# Designing a minibinder for a DUF1905 domain-containing protein

Target sequence: MEFVVKVHKLGINPCVDVPERIVNALLRDAKKQSGPVQVKGTLDGAAFETSVVKYSGGWRLYLNTQMRKDAGVDVGDTVHFTLQYDPVPRVRVPPMPETLRVALAKNKYAKERWHLQPRSRRKEILAYLNSLKTKESLERNVCKIIKMLVK

Starting binder sequence: SSEVERLQKELKEKTKEMKELYNQGKILEAKKVGEKIMPIIDELEKRGATEGLPEVMNFLIKLFQ

Computed backbone of the complex, before any changes:
């Protein structure tokens, strides 16, 4: 499905309004009556994955910084979308703390072993590290993780 | 009104639950709670009770991207 639309802002968030005919097709494809719908497509030819959500009386597709950079677009531009329902569930992995990223960059063997860990294991470790409240605790636990990886 | 107060209480409780699930790495479960939050936000907005809604919506935008 294709449409042409102007990029605007809701508060601080750049977005576009999705035509109701396209929303109705997306909801039918998702077998949903309402709520966020996962989509994939192109924005001026640049590929993206996101969701269409209802907010403030309309259906919105938000353009994050990466999407705008990839497509070379910004608020006020008229842009061309291709859009379709994406049935594949997306699990966002918690962010990697800088302390872990630096530690892995210094140890290629640990870095390779990190990427060999099951995805669920990496997710658990990242969630735990992000829960830590002090730099000392984070550093201590990153050290333990590096030692475990190189065993 | 009492309906607005009920919705605000429900929003606060579900937002806490969603954020706790997210922090535990339970992203799909956090998304399911977020889906229940969106109609609450819509109703509060229709009733003019918009305090705190932008912060919750900003979290939801990130969650669903």
């Amino acid at each position: 499905m294709e449409f042409v639309v102007k990029v605007h802002k809701l508060g601080i968030n750049p977005c576009v309004d999705v035509p109701e005919r396209i929303v109705n097709a997306l909801l039918r494809d998702a077998k949903k009556q309402s709520g966020p719908v996962q989509v994939k497509g192109t924005l001026d030819g640049a590929a993206f994955e996101t969701s269409v959500v209802k907010y403030s009386g309309g259906w919105r597709l938000y353009l994050n910084t990466q999407m705008r950079k990839d497509a070379g677009v910004d608020v006020g531009d008229t842009v061309h979308f291709t859009l379709q329902y994406d049935p594949v569930p997306r699990v966002r992995v918690p962010p990697m703390p800088e302390t872990l990223r630096v530690a892995l960059a210094k140890n290629k063997y640990a870095k390779e072993r990190w990427h060999l860990q099951p995805r669920s294991r990496r997710k658990e470790i990242l969630a735990y590290l992000n829960s830590l409240k002090t730099k000392e605790s984070l550093e201590r636990n990153v050290c333990k993780i590096i030692k475990m990886l190189v065993k | 009104s009492s309906e607005v107060e009920r919705l605000q209480k429900e929003l606060k409780e579900k937002t806490k639950e969603m954020k706790e699930l997210y922090n535990q790495g339970k992203i799909l479960e956090a998304k399911k709670v977020g889906e229940k939050i969106m109609p609450i936000i819509d109703e509060l907005e229709k009733r003019g009770a918009t305090e705190g809604l932008p912060e919750v919506m900003n979290f939801l935008i990130k969650l669903f991207q």

All structures and outcomes here are model predictions, untested by experiment.

## Trial 1: Q65N

Problem: What happens when the binder's last residue is shortened by Q65N?

Solution: Predicted affinity is lower. Q65 hydrogen-bonds to and rests against target N64, whereas N65 bonds to target T50 instead. The amide is kept, so its reach probably matters. The starting design remains the running best.

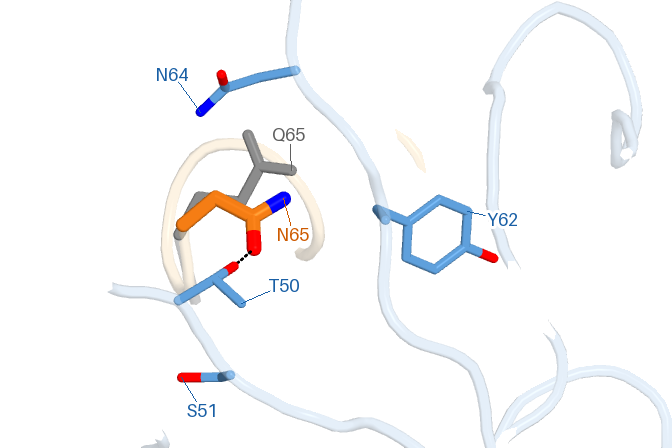
Q65N near target T50, S51, Y62 and N64, with the old side chain gray, the new one orange and target residues blue. Here and below, any dashes link polar atoms that lie close in one sampled model; only those that persist from model to model count as bonds in the text.

## Trial 2: K26R

Problem: How does K26R, in the loop after the binder's first helix, compare?

Solution: Predicted affinity is essentially unchanged. Both side chains are positive, and neither makes steady contact with the target. K26 stays.

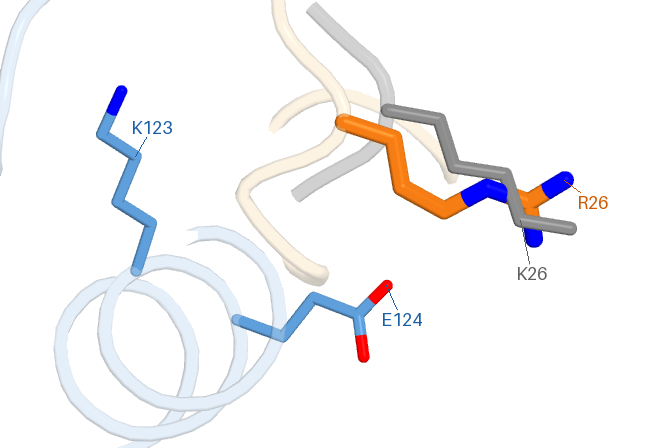
K26R with target K123 and E124.

## Trial 3: E3Y and D42E

Problem: What follows from E3Y in the binder's first helix and D42E in its second?

Solution: The calculation rates the pair about level with the running best. Position 3 has no lasting target contact either way. D42 only grazes target G57, while the longer E42 lies against target K54 and forms a salt bridge with it. The contacts do not explain why this brings no net gain. Neither change is kept.

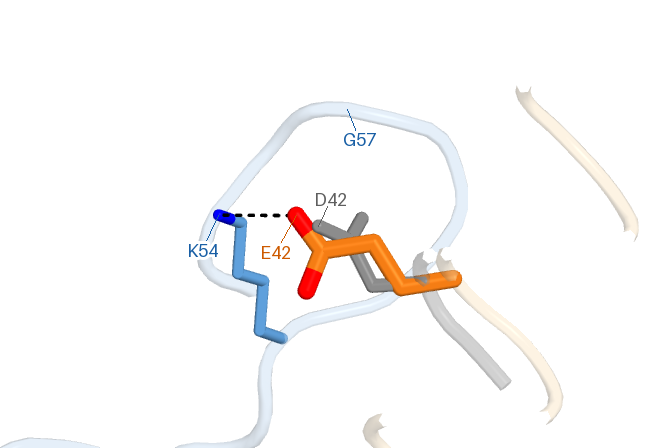
D42E with target K54 and G57.

## Trial 4: I37V and M38F

Problem: How do the neighboring changes I37V and M38F in the second helix fare?

Solution: Predicted affinity is much higher. Position 37 makes no steady target contact before or after. F38 sits against target P36 and V53, as M38 does, but its broad, rigid ring may cover this nonpolar patch better. This trial alone cannot divide the credit. Both changes enter the running best.

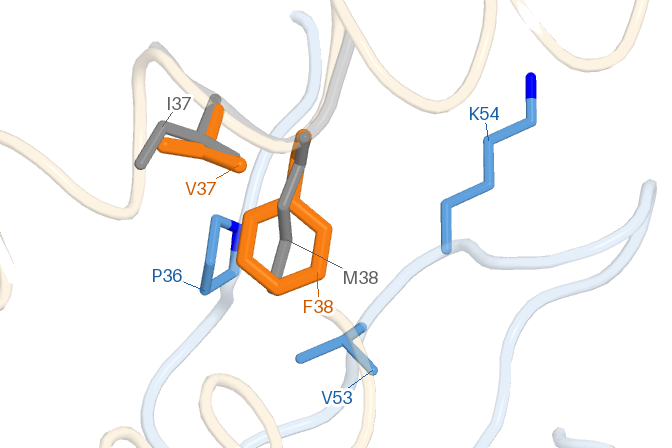
M38F and I37V with target P36, V53 and K54.

## Trial 5: N23A and F38H

Problem: What is the effect of N23A in the first helix together with F38H?

Solution: The calculation strongly disfavors the pair. A23 loses faint contacts with target N130 and S131. H38 still meets target P36 and V53, and binder I27 and M57 gain contacts with target V91 and V53, respectively. Histidine's smaller, polar ring may suit the nonpolar patch poorly, though N23A could contribute. Both are dropped.

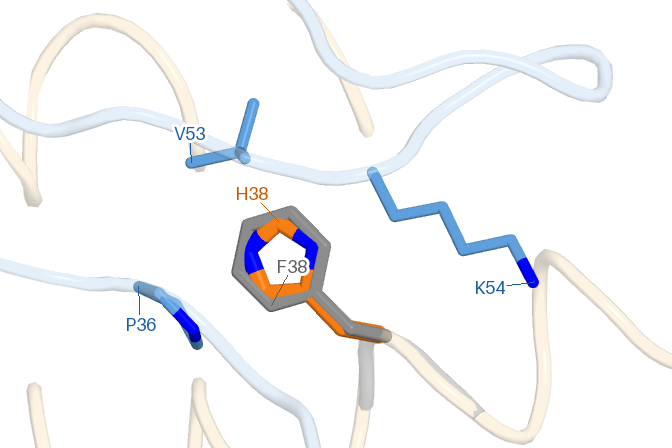
F38H with target P36, V53 and K54, with the old binder laid onto the new pose.

## Trial 6: N23Q and M57Y

Problem: What results from N23Q combined with M57Y in the third helix?

Solution: Predicted affinity falls. Position 23 still only brushes the target. Y57 keeps methionine's contact with target Y55 and adds target Y62, but binder E45 no longer nestles against target S56, nor binder Q65 against target N64. The bulkier ring may shift the fit. Neither change is kept.

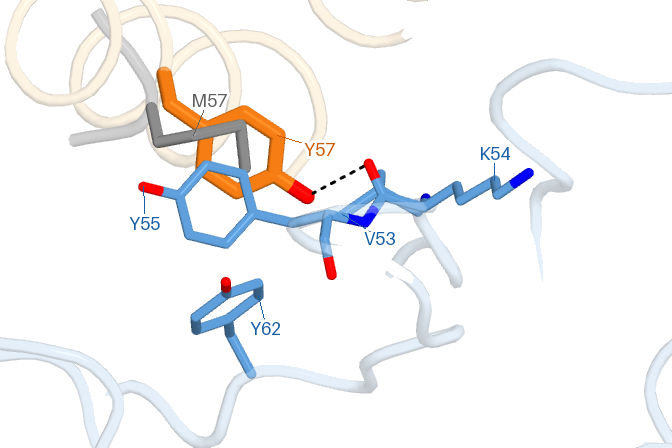
M57Y with target V53, K54, Y55 and Y62.

## Trial 7: D42E

Problem: What does D42E do alone, in the binder that now carries V37 and F38?

Solution: Predicted affinity is higher. D42 scarcely reaches target K54, whereas E42 lies along it and forms a salt bridge. An extra methylene plausibly brings the charges together, outweighing the lost packing of binder E45 on target S56. The different result in trial 3 could reflect E3Y or the earlier residues at 37 and 38. E42 joins the running best.

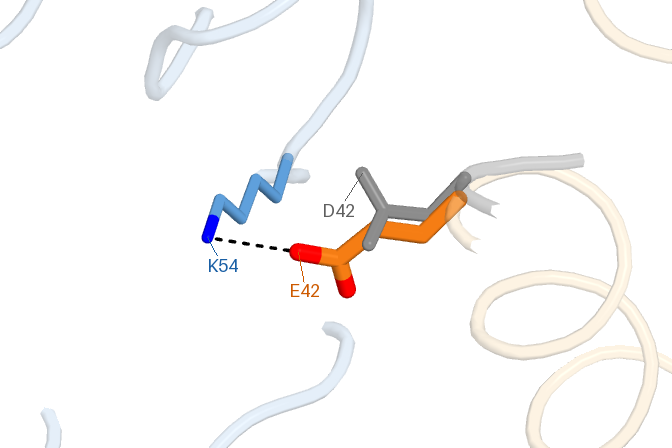
D42E with target K54.

## Trial 8: I61L

Problem: How does the isomer swap I61L in the third helix fare?

Solution: The calculation disfavors it. Both residues sit against target N13 and Y62, so the contacts do not explain the difference. Isoleucine's branching near the backbone may simply fit better. I61 stays.

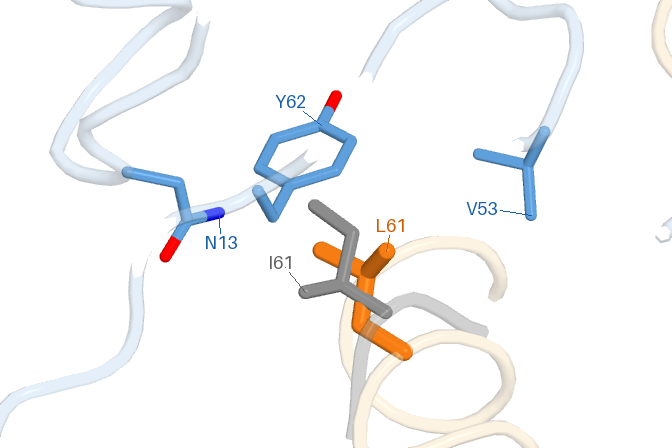
I61L with target N13, V53 and Y62.

## Trial 9: P39D and N58Q

Problem: What comes of P39D in the second helix and N58Q in the third?

Solution: The pair is favored by the calculation. The longer Q58 preserves the hydrogen bond to target N13 and also reaches target I12. Position 39 has no steady target contact, but removing proline could steady the helix. Either change may be responsible, and both pass into the running best.

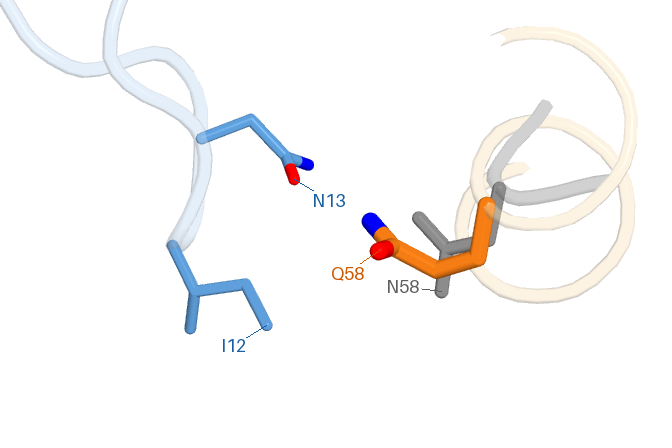
N58Q with target I12 and N13.

## Trial 10: V37I and M57Y

Problem: What happens when V37I accompanies M57Y?

Solution: Predicted affinity is lower. Position 37 still has no stable target contact. Y57 extends beyond target Y55 to V53 and Y62, hydrogen-bonding to the latter. However, binder Q58 loses target I12, and binder K31 comes close to the similarly charged target R92. As in trial 6, tyrosine's gains come with costs elsewhere. The pair is discarded.

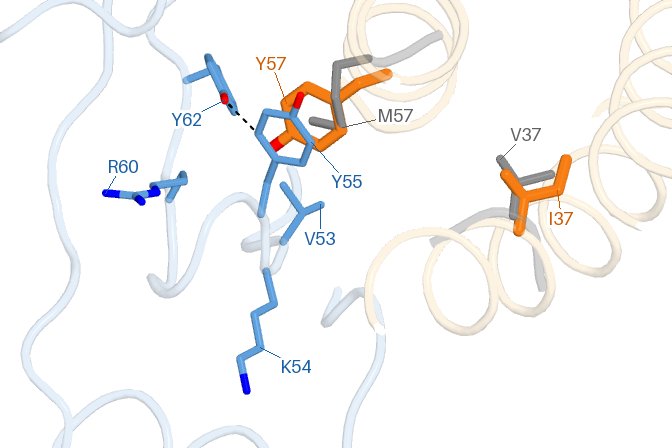
M57Y and V37I with target V53, K54, Y55, R60 and Y62.

## Trial 11: G25V

Problem: What does G25V do in the loop between the first two helices?

Solution: It is strongly disfavored, and the calculation finds no reliable bound arrangement. G25 lies at the edge of target P94. Valine could crowd that spot or resist a backbone turn that glycine makes easily. G25 stays.

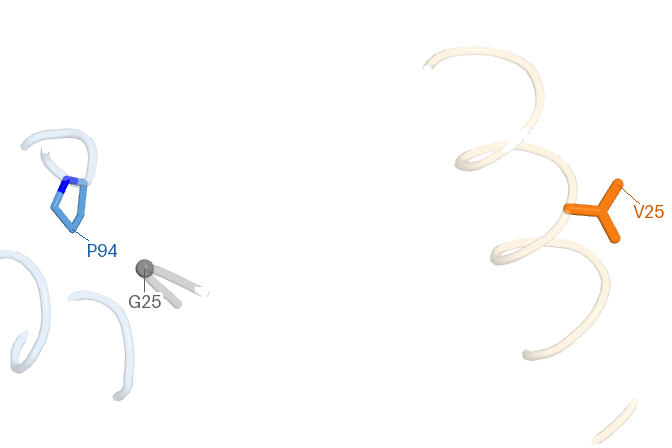
G25V with target P94, with the variant laid onto the earlier design's pose.

## Trial 12: M57Y and I61K

Problem: How does the third helix respond to M57Y with I61K?

Solution: Predicted affinity is much lower, and the binder's placement becomes uncertain. In the running best, M57 rests on target Y55 and I61 on target N13 and Y62. Adding bulk and charge to this nonpolar face probably spoils its fit, though the two effects cannot be separated. Neither is kept.

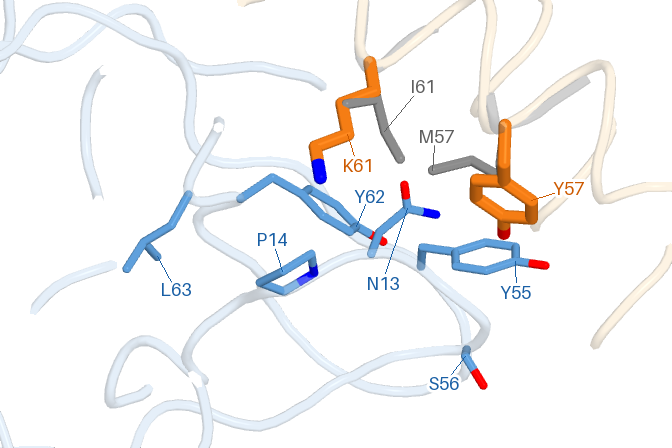
M57Y and I61K near target N13, Y55 and Y62, with the variant laid onto the earlier design's pose.

## Trial 13: P54K and F64A

Problem: What follows from P54K and F64A, toward opposite ends of the third helix?

Solution: Predicted affinity drops sharply. Binder position 54 only skims target Y55 with either residue. A64 retains the backbone hydrogen bond to target S51 but loses the ring's packing against target P36 and S51. That missing surface is the likelier cause, although P54K may also affect the helix. Both are dropped.

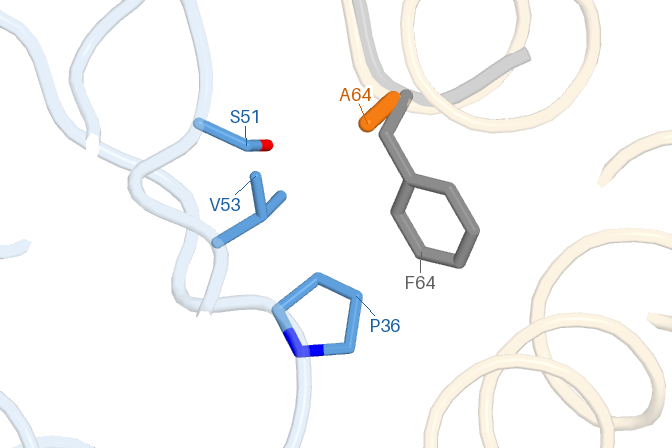
F64A with target P36, S51 and V53.

## Trial 14: K31L and E45R

Problem: How do K31L and E45R, both in the second helix, compare with the running best?

Solution: They are heavily disfavored by the calculation. L31 cannot make lysine's hydrogen bond to the backbone of target R90. R45 rests on target S56 and G57, giving up glutamate's contact with Y55 and bond to the S56 backbone. Binder I27 and L28 also lose their hold on the target's P89–V91 stretch. New contacts from binder Y22 to target P94 and binder L63 to target R92 apparently cannot compensate. Neither change is kept.

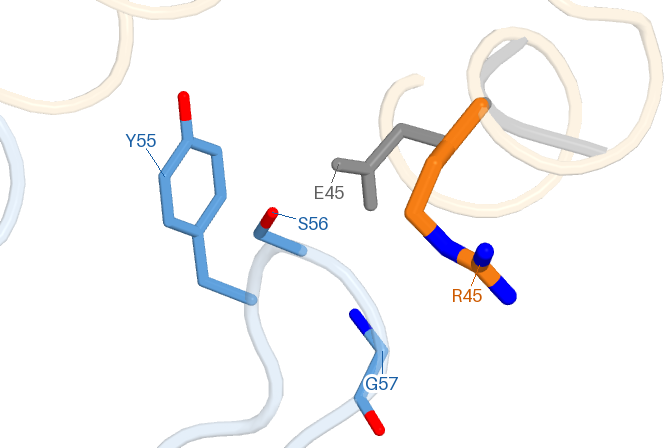
E45R with target Y55, S56 and G57.

## Trial 15: E45D and F64L

Problem: What is the effect of two smaller side chains, E45D and F64L?

Solution: Predicted affinity is far lower, with no dependable pose for the complex. Aspartate may be too short to reach target Y55 and the S56 backbone, while leucine may cover target P36 and S51 less well than a ring. Either could be decisive. E45 and F64 stay.

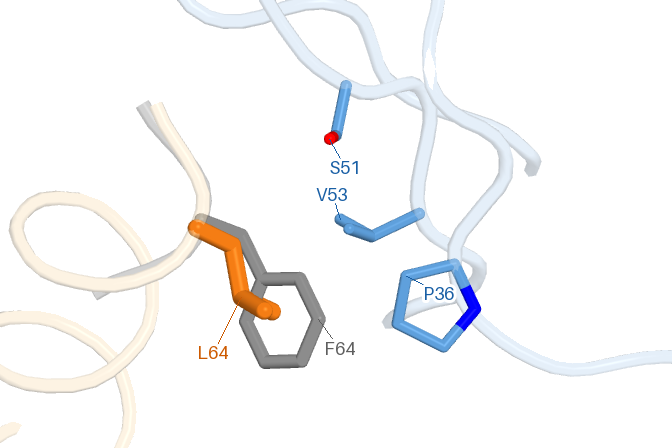
F64L with target P36, S51 and V53.

## Trial 16: R6K and V37I

Problem: What happens with R6K in the first helix alongside V37I?

Solution: The calculation shows little difference. Neither position contacts the target steadily, before or after. The apparent tolerance of I37 points to F38 as the main source of the gain in trial 4, and to Y57 as the difficulty in trial 10. The running best stands.

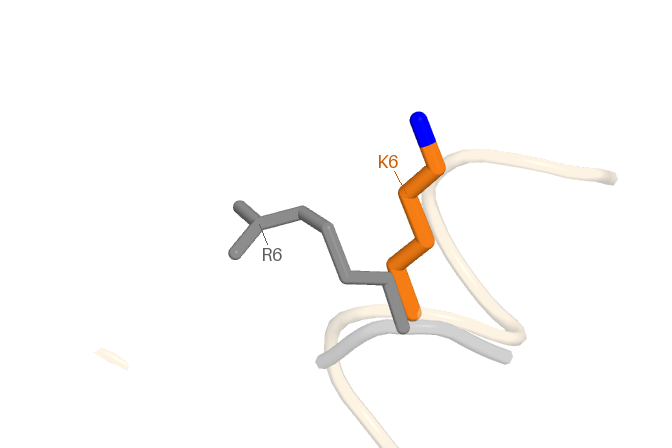
R6K, with no target residue close enough to be drawn.

## Trial 17: L53Q

Problem: How does L53Q, early in the third helix, fare?

Solution: Predicted affinity is lower. L53 lightly touches target Y55, and Q53 loses that contact. So small a loss hardly explains the result; leucine may also support the binder's own packing. L53 stays.

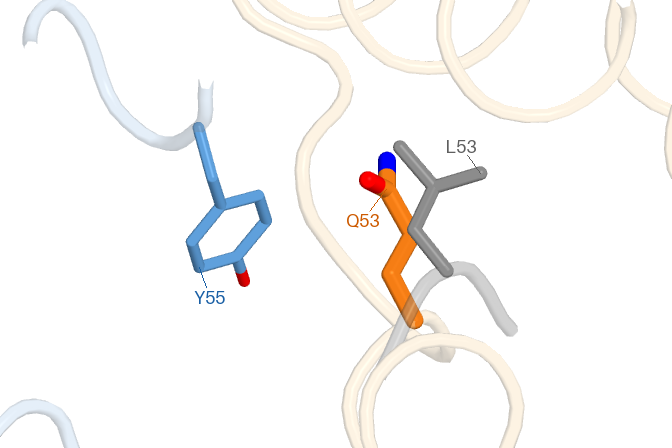
L53Q with target Y55.

## Trial 18: F38H and E42F

Problem: What results from F38H and E42F, a helical turn apart?

Solution: The calculation strongly disfavors them. H38 leaves target V53, lying against G35, P36 and K54 and hydrogen-bonding to the K54 backbone. F42 still touches target K54 but cannot form a salt bridge. Binder E35, Q58 and I61 lose contacts with target P36, I12 and N13, respectively. Poorer nonpolar coverage and the lost charge pair may both count. Neither change is kept.

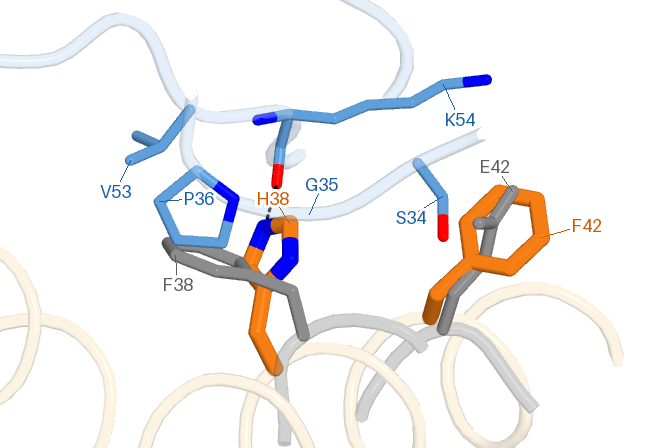
F38H and E42F with target G35, P36, V53 and K54.

## Trial 19: N23H

Problem: What does N23H do in the first helix?

Solution: Predicted affinity stays about the same. N23 just brushes target N130, while H23 rests on target S131 and forms a backbone-to-backbone hydrogen bond with target Y128. These peripheral contacts seem to add little, and N23 stays.

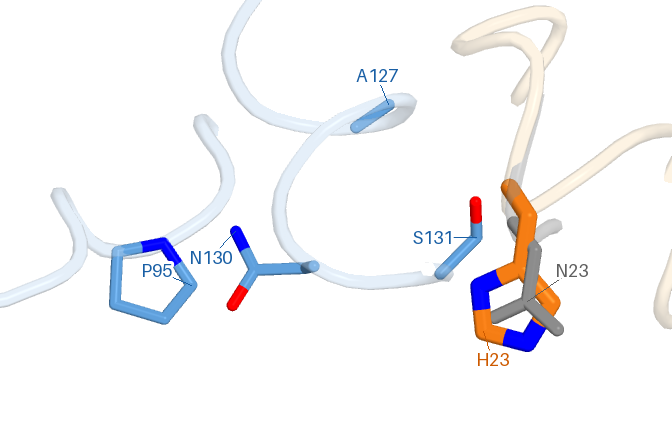
N23H with target P95, A127, N130 and S131.

## The best design

The overall best comes from trial 9 and carries I37V, M38F, P39D, D42E and N58Q. Its predicted affinity is much higher than the starting design's, and its interface is modelled with confidence.

Final binder sequence: SSEVERLQKELKEKTKEMKELYNQGKILEAKKVGEKVFDIIEELEKRGATEGLPEVMQFLIKLFQ

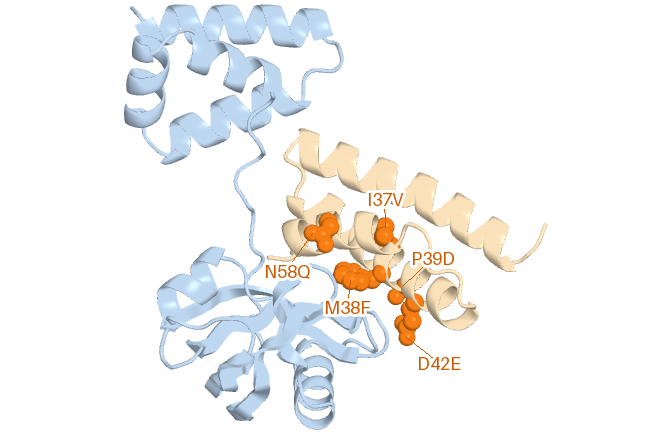
The final complex, with the target pale blue, the binder pale orange and side chains that differ from the start as orange spheres.

## What this target wants

The predictions favor a nonpolar center on the binder: F38 against target P36 and V53, F64 against P36 and S51, I41 and M57 against Y55, and I61 against N13 and Y62. Binder Y22, I27 and L28 extend the packing along the target's P89–P95 loop.

Around this center, they favor long polar side chains. Binder E42 and E35 pair with target K54 and K32, respectively. Binder K31 and E45 bond to the backbones of target R90 and S56, while binder Q58 and Q65 reach target N13 and N64.

On the binder, the calculation disfavors G25V, L53Q, I61L and Q65N individually. Evidence from paired changes also argues against histidine at 38, tyrosine at 57, lysine at 61, smaller residues at 64, and replacing K31 or E45. Extra contacts alone do not ensure higher predicted affinity, especially when established ones are lost.